# Mutations in a minibinder against a Salmonella pentapeptide repeat protein

The target was a pentapeptide repeat-containing protein from Salmonella enterica, possibly a single domain of it. The binding site lay in loops near the C-terminal end of the sequence used.

Target sequence: MNSADLSKILEEHKVWITSMRESGSRANLRDANLRDANLCDADLRDANLRDADLRDANLCGANLRDADLRGANLRDANLCDANLCGADLRGADL

Starting design: SNGKYSVGELEAAVDVLESLFEEALKNPSVKTFKAAVAMIWLIADMIDESGKSPGVLAVKEEKDKLANDVVVSFMKWKAEMKARKARGEPIGNN

A model of the two together, with the target as the first chain:
């Protein structure tokens, strides 16, 4: 997935969170190719990242609270200062 | 659906997770950290089968905070081992 498409998804997701889910749209990154993606400080609360390829992604400072990460590939991802509280990591590759 | 596990049983499972994490911090390795991760996944399944009473939700919150610490610690430890290997440093645990 290219960075422009990712940025648009994240912008709409931010609107969805800050509008208390009344506008924007929840990030749907299920099965997404996010290898090497720059997600530093991204707001991914409640995002759908099921089965996403996050290998070598930069998730430093990312807010992944309550995100669906089932089956995601997080090998070599940078999770420094990330918040994974409530995230579902069942089946994830760490 | 009808509360397969009592709050006390869930609390005992979280205590086991705490012990596995303490062991991983004392003797860090892929094996010790993955034991803690496996227990996180088991507790998540148990909570899903236990209903949503205030007691179960409190244990879920406790488990979520501990799971965050386990995963962040594991990924941080792996990153440090990889960095030490790249620098030609010993990668043994103490």
């Amino acid at each position: 997935m290219n960075s422009a498409d990712l940025s648009k998804i994240l912008e709409e997701h931010k609107v969805w969170i800050t509008s208390m889910r009344e506008s924007g749209s929840r990030a749907n990154l299920r099965d997404a190719n996010l290898r090497d993606a720059n997600l530093c400080d991204a707001d991914l609360r409640d995002a759908n990242l099921r089965d996403a390829d996050l290998r070598d992604a930069n998730l430093c400072g990312a807010n992944l609270r309550d995100a669906d990460l089932r089956g995601a590939n997080l090998r070599d991802a940078n999770l420094c200062d990330a918040n994974l509280c409530g995230a579902d990591l069942r089946g994830a590759d760490l | 659906s009808n509360g397969k596990y009592s709050v006390g049983e869930l609390e005992a499972a979280v205590d086991v997770l705490e012990s596995l994490f303490e062991e991983a911090l004392k003797n860090p390795s892929v094996k010790t950290f993955k034991a803690a991760v496996a227990m996180i996944w088991l507790i998540a399944d148990m909570i899903d089968e236990s209903g949503k009473s205030p007691g179960v939700l409190a244990v879920k919150e406790e488990k979520d905070k501990l799971a965050n610490d386990v995963v962040v610690s594991f990924m941080k430890w792996k990153a440090e081992m990889k960095a030490r290997k790249a620098r030609g440093e010993p990668i043994g645990n103490n």

The 94-residue binder faced the site with its second and third helices. Structures and mutational effects alike came from computational prediction, and none was measured. Each step was built on, and compared with, the best design so far, called the incumbent. All mutations were in the binder.

## Step 1: Asp45Ser

Asp45, in helix 2, formed a salt bridge with target Arg90. With Asp45Ser, the predicted association deteriorated sharply, and the starting design remained the incumbent. Serine only grazed Arg90, probably because a short, neutral side chain offered neither the reach nor the charge of a carboxylate.

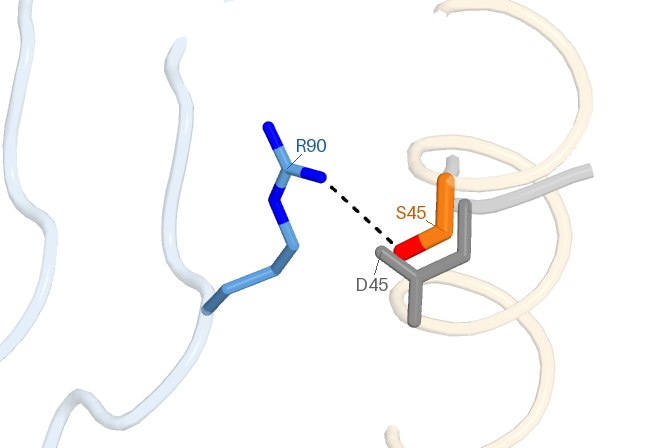
Asp45Ser beside target Arg90, with the old side chain in gray, the new one in orange and target residues in blue. These views use one predicted model apiece and draw its polar contacts as dashes; the description keeps to bonds found in a majority of the models.

## Step 2: Val71Ile

Val71, in helix 3, rested against target Leu84 and Leu89. Predicted binding by the Val71Ile variant resembled that of the incumbent, which was retained. Isoleucine kept both contacts and also reached target Leu94. This hydrophobic patch apparently had room for another methylene but offered little reward for it.

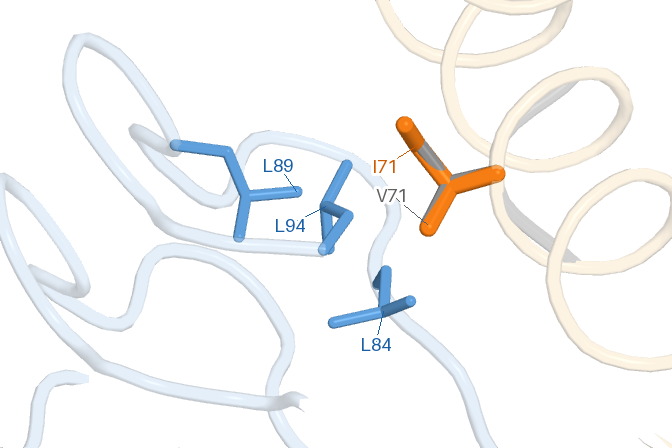
Val71Ile with target Leu84, Leu89 and Leu94.

## Step 3: Asp48Gln and Lys78Ile

Asp48, in helix 2, made a second salt bridge with target Arg90, while Lys78, in helix 3, hydrogen-bonded to the backbone of target Leu94. The double mutant was predicted to underperform the incumbent badly and was discarded. It could not be placed reliably on the target. Losing either polar interaction might have been responsible.

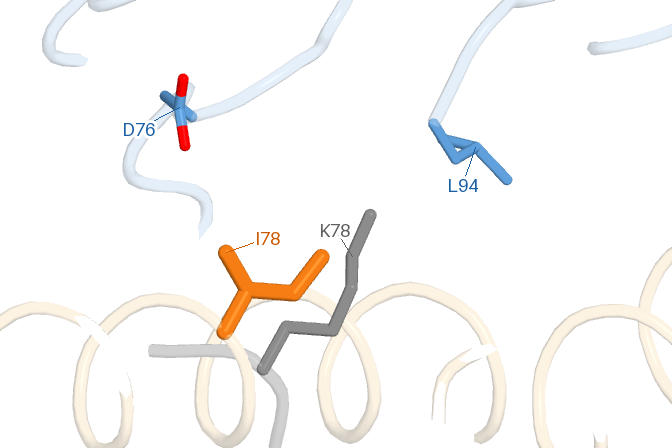
Lys78Ile with target Asp76 and Leu94.

## Step 4: Asn68Val

Asn68, in helix 3, hydrogen-bonded to the backbone of target Leu84 and Cys85 and lay against Leu84. Asn68Val was expected to leave the binder attached far less tightly and was dropped. Valine still touched Leu84, but its side chain could form no hydrogen bonds. Binder Asp64 also lost target Gly86, and binder Val71 lost both its leucines, suggesting that the hydrogen bonds had helped seat the helix.

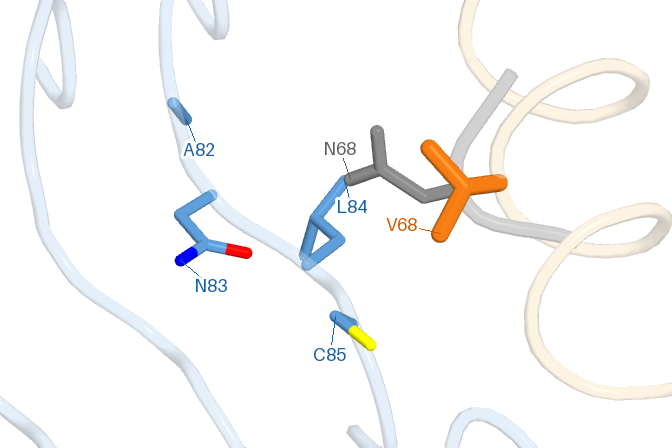
Asn68Val with target Ala82, Asn83, Leu84 and Cys85.

## Step 5: Val37Tyr and Asp64Thr

Val37, in helix 2, contacted target Leu94, and Asp64, in helix 3, lay against target Gly86. Predicted binding worsened greatly, and neither mutation was kept. No dependable bound arrangement emerged. Tyrosine may have crowded Leu94, but its effect could not be separated from that of the threonine.

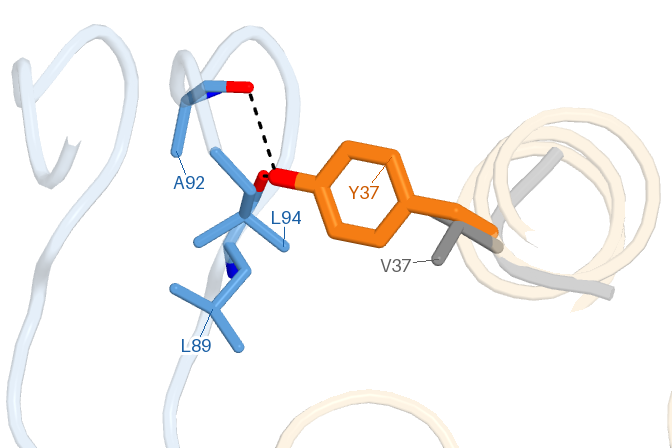
Val37Tyr with target Leu89, Ala92 and Leu94.

## Step 6: Lys78Arg

Lys78 donated a hydrogen bond to the backbone of target Leu94. With Lys78Arg, the modelled association seemed to hold, and the incumbent stayed. Arginine preserved that bond while bringing its positive charge near target Arg75. Either long, basic donor appeared adequate here.

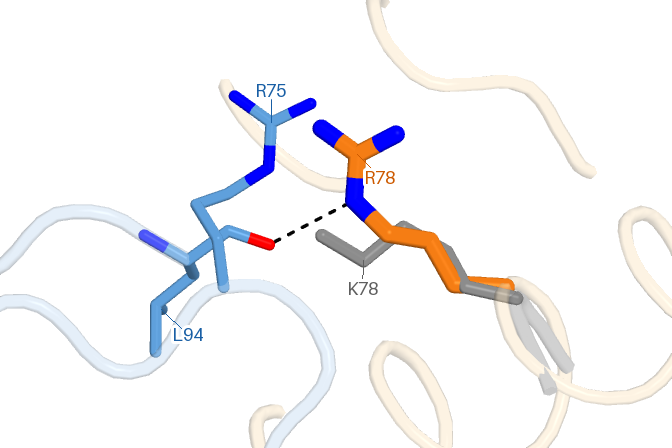
Lys78Arg with target Arg75 and Leu94.

## Step 7: Asp64Gln

Asp64 sat against target Gly86. Computed binding by the Asp64Gln variant trailed far behind that of the incumbent, and the mutation was rejected. Glutamine still touched Gly86, although a salt bridge between binder Lys82 and target Asp76 disappeared. Aspartate's charge or shorter length may have mattered, but the contacts gave no clear explanation.

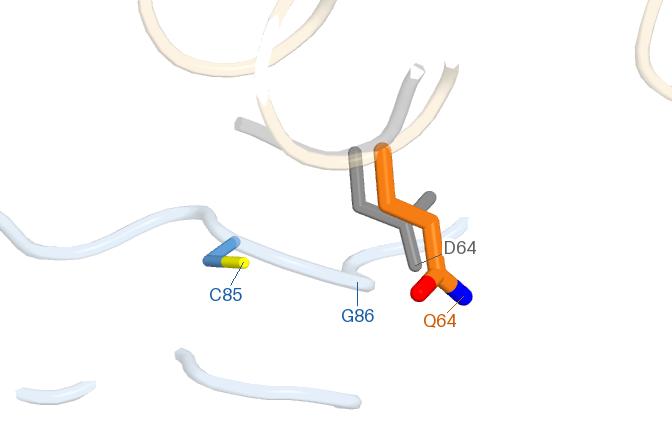
Asp64Gln with target Cys85 and Gly86.

## Step 8: Asn68Leu

Asn68 linked helix 3 to the backbone of target Leu84 and Cys85. The Asn68Leu variant was predicted to perform much worse than the incumbent and was set aside. Its position on the target was uncertain. Leucine is close to asparagine in size and shape, so the missing hydrogen-bonding amide was the likely cause.

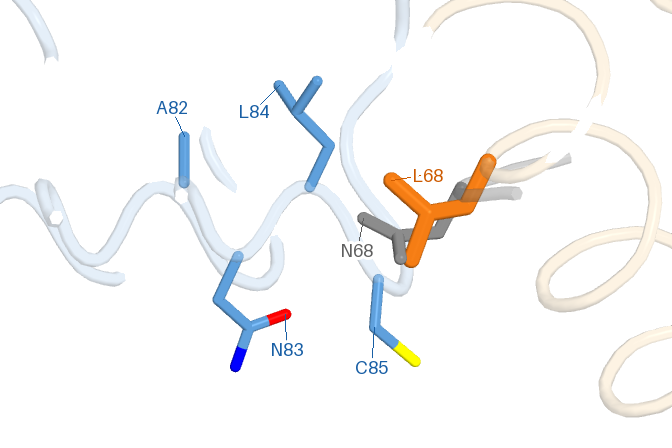
Asn68Leu with target Ala82, Asn83, Leu84 and Cys85.

## Step 9: Lys65Asn

Lys65, in helix 3, only brushed target Cys85. Lys65Asn was expected to leave the binder attached about as tightly, and the incumbent was unchanged. Asparagine made the same marginal contact. The bridge from binder Lys82 to target Asp76 vanished again, this time without evident cost, so its loss was unlikely to explain step 7.

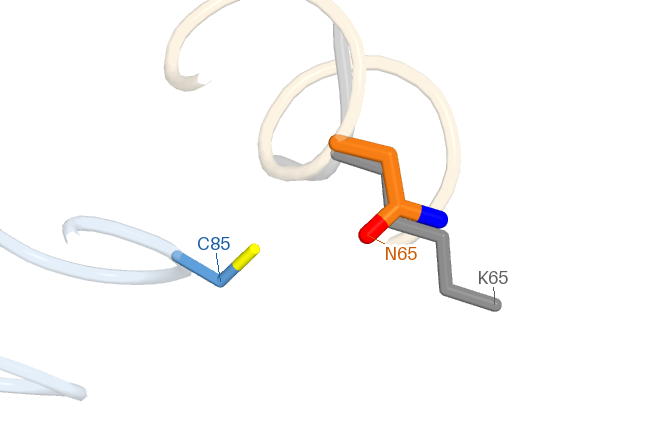
Lys65Asn with target Cys85.

## Step 10: Asp45Tyr

Asp45 paired with the positive charge of target Arg90. Predicted binding fell steeply with Asp45Tyr, which was not adopted. Tyrosine lay against Arg90 but formed no salt bridge. Together with the serine result, this suggested that the position needed negative charge more than contact area.

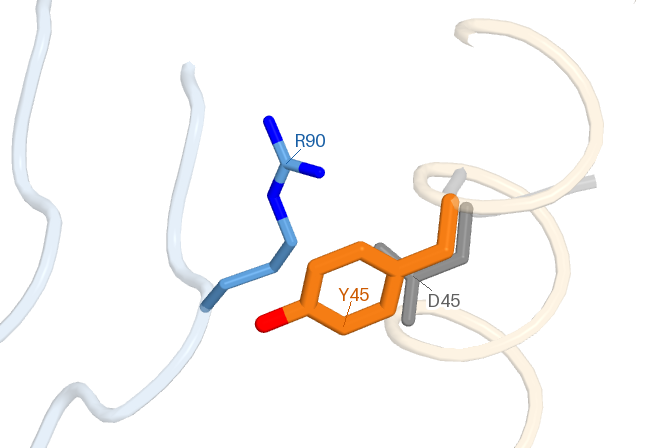
Asp45Tyr with target Arg90.

## Step 11: Asp48Met and Lys78Asn

Asp48 formed a salt bridge with target Arg90, and Lys78 bonded to the backbone of target Leu94. With both mutations, the predicted association deteriorated severely, and the incumbent stood. The complex could not be modelled with confidence. Methionine lacked the charge and asparagine may have lacked the reach, but neither effect was isolated.

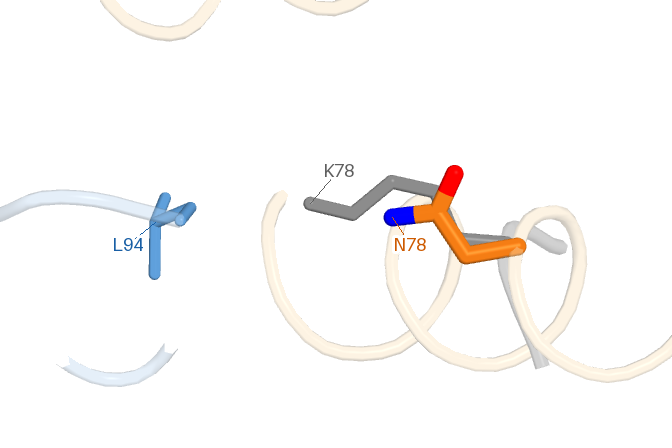
Lys78Asn with target Leu94.

## Step 12: Ala83Lys and Glu89Arg

Binder Ala83, in helix 3, and binder Glu89, in a loop, had no persistent contact with the target. Predicted binding by the double mutant resembled that of the incumbent, which was kept. Neither new side chain engaged the target steadily, so the added positive charge probably lay too far away to matter.

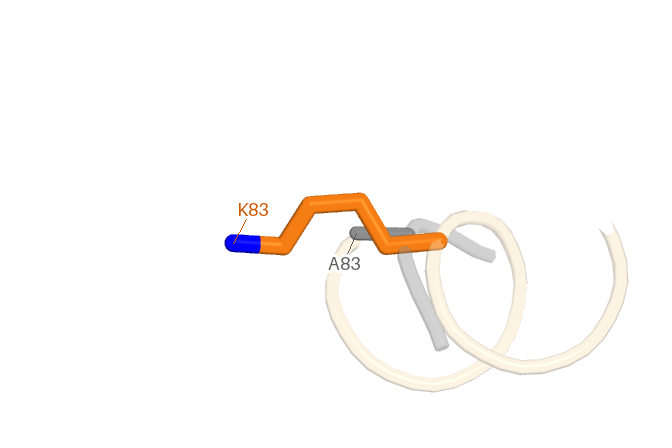
Ala83Lys, with no target residue close enough to be drawn.

## Step 13: Asn68His and Val72Leu

Asn68 bonded to the backbone of target Leu84 and Cys85, while Val72, one helical turn along, scarcely reached target Ala82 and Leu84. The double mutant was predicted to outperform the incumbent and replaced it. His68 kept the backbone hydrogen bond to Leu84 and lay against target Asn83 and Cys85. The longer Leu72 reached target Leu79 and Leu84. The pair plausibly added packing while preserving a polar anchor, though neither mutation could be credited alone.

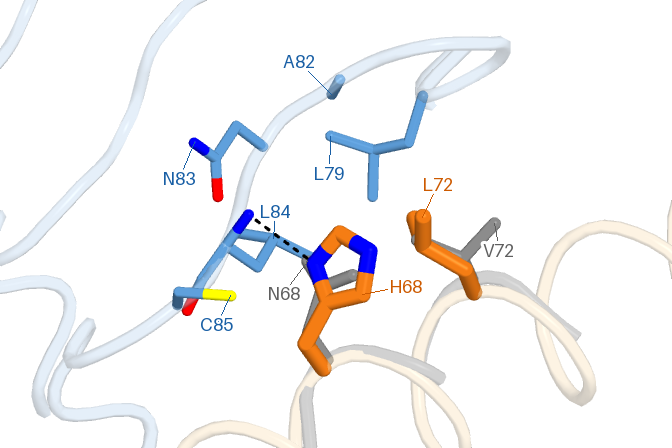
Asn68His and Val72Leu with target Leu79, Ala82, Asn83, Leu84 and Cys85.

## Step 14: Met75Phe

Binder Met75, in helix 3, contacted target Leu79 and Leu94. Met75Phe was expected to make the binder attach more tightly, and this variant became the incumbent. Phenylalanine kept both contacts and added target Leu74. Its broad, rigid ring probably covered the leucine cluster better, even though binder Val71 no longer touched target Leu94 and binder Leu72 lost target Leu84.

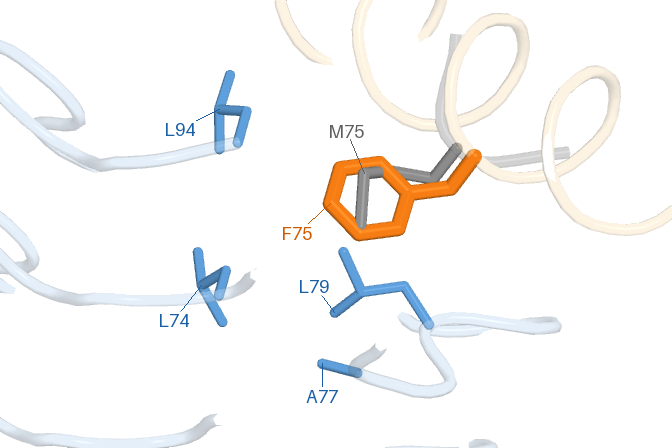
Met75Phe with target Leu74, Ala77, Leu79 and Leu94.

## Step 15: His68Phe

His68 lay against target Asn83 and Cys85 and bonded to the backbone of target Leu84. Predicted binding worsened greatly with His68Phe, so histidine was retained. Phenylalanine touched all three residues but made no hydrogen bond. Binder Val71 also lost target Leu84, and binder Leu72 lost target Leu79. As with valine and leucine, nonpolar contact seemed unable to replace the backbone bond.

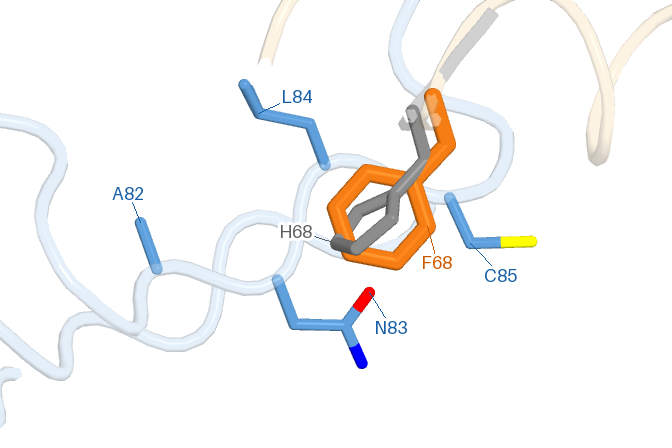
His68Phe with target Ala82, Asn83, Leu84 and Cys85.

## Step 16: Asp48Thr

Asp48 supplied one of the two salt bridges to target Arg90. With Asp48Thr, the modelled association deteriorated, and the mutation was not kept. Threonine formed a hydrogen bond to Arg90 instead. This neutral interaction probably compensated only in part, consistent with a clear but not drastic loss.

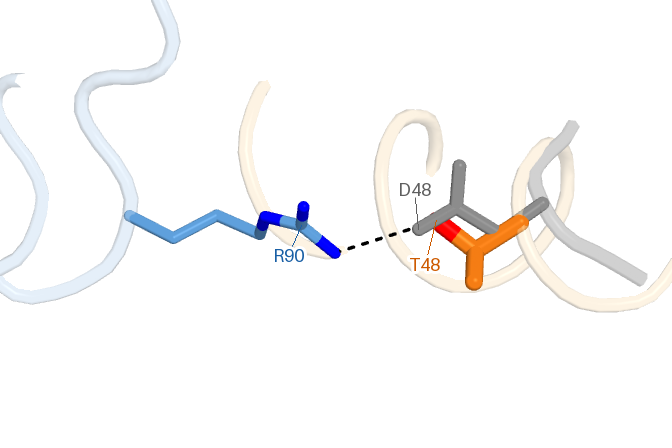
Asp48Thr with target Arg90.

## Step 17: Asp45Gly and Phe74Leu

Asp45 formed a salt bridge with target Arg90, and binder Phe74, in helix 3, rested on target Leu94. Computed binding by this variant fell far short of the incumbent's, and it was discarded. Glycine hardly touched Arg90, whereas the new leucine still contacted Leu94. The earlier results at position 45 made the lost salt bridge a likely cause, and glycine may also have weakened the helix. The effect of Phe74Leu remained unresolved.

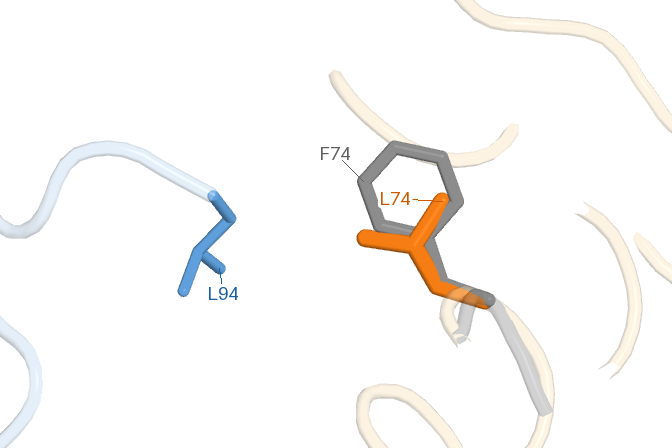
Phe74Leu with target Leu94.

## Step 18: Asp48Phe and Leu72His

Asp48 paired with target Arg90, and Leu72 contacted target Leu79. The variant was predicted to underperform the incumbent by a wide margin and was rejected. No reliable placement was obtained. Removing a salt bridge and putting a polar ring beside a leucine could each have contributed.

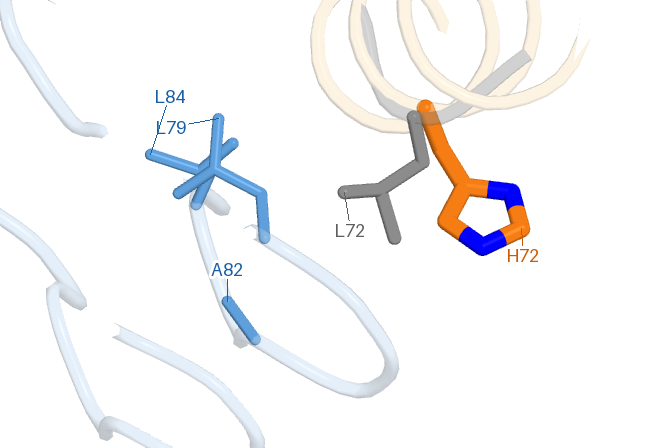
Leu72His with target Leu79, Ala82 and Leu84.

## The final design

The best design was that of step 14, carrying Asn68His, Val72Leu and Met75Phe. It had a confidently modelled interface and was predicted to bind far better than the starting design.

Final design: SNGKYSVGELEAAVDVLESLFEEALKNPSVKTFKAAVAMIWLIADMIDESGKSPGVLAVKEEKDKLAHDVVLSFFKWKAEMKARKARGEPIGNN

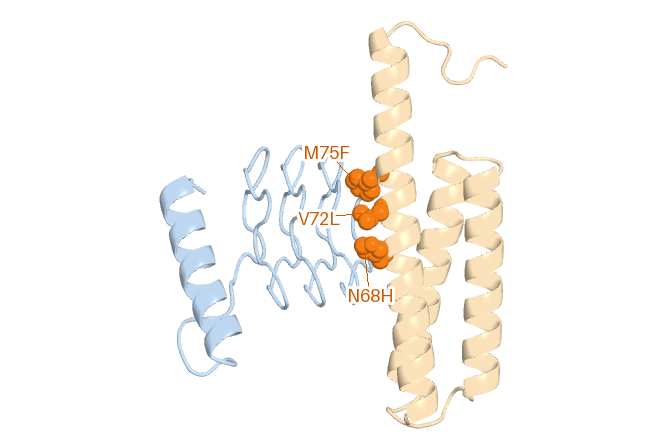
The final complex, with the target in pale blue, the binder in pale orange and side chains that differ from the start as orange spheres.

## What the target wants from a binder

The predictions favored two carboxylates, binder Asp45 and Asp48, facing target Arg90. Every variant that removed either fared worse. Binder Trp41 also lay against Arg90 and bonded to the backbone of target Leu89, although it was never varied.

At binder position 68, they favored a side chain able to hydrogen-bond to the backbone of target Leu84, either asparagine or histidine (tested only with Leu72). Aspartate was preferred at binder position 64, for unclear reasons, and lysine or arginine served at position 78 as a donor to the backbone of target Leu94.

Target Leu74, Leu79, Leu84, Leu89 and Leu94 were best matched by hydrophobic binder residues: valine or isoleucine at 71, leucine at 72 and phenylalanine at 75, with Val37 and Phe74 also covering Leu94. The changes tried at binder positions 65, 83 and 89 made little difference. Above all, the predictions argued against neutral replacements for the two acids at Arg90 and against a nonpolar side chain at binder position 68, even where contact with the target was preserved.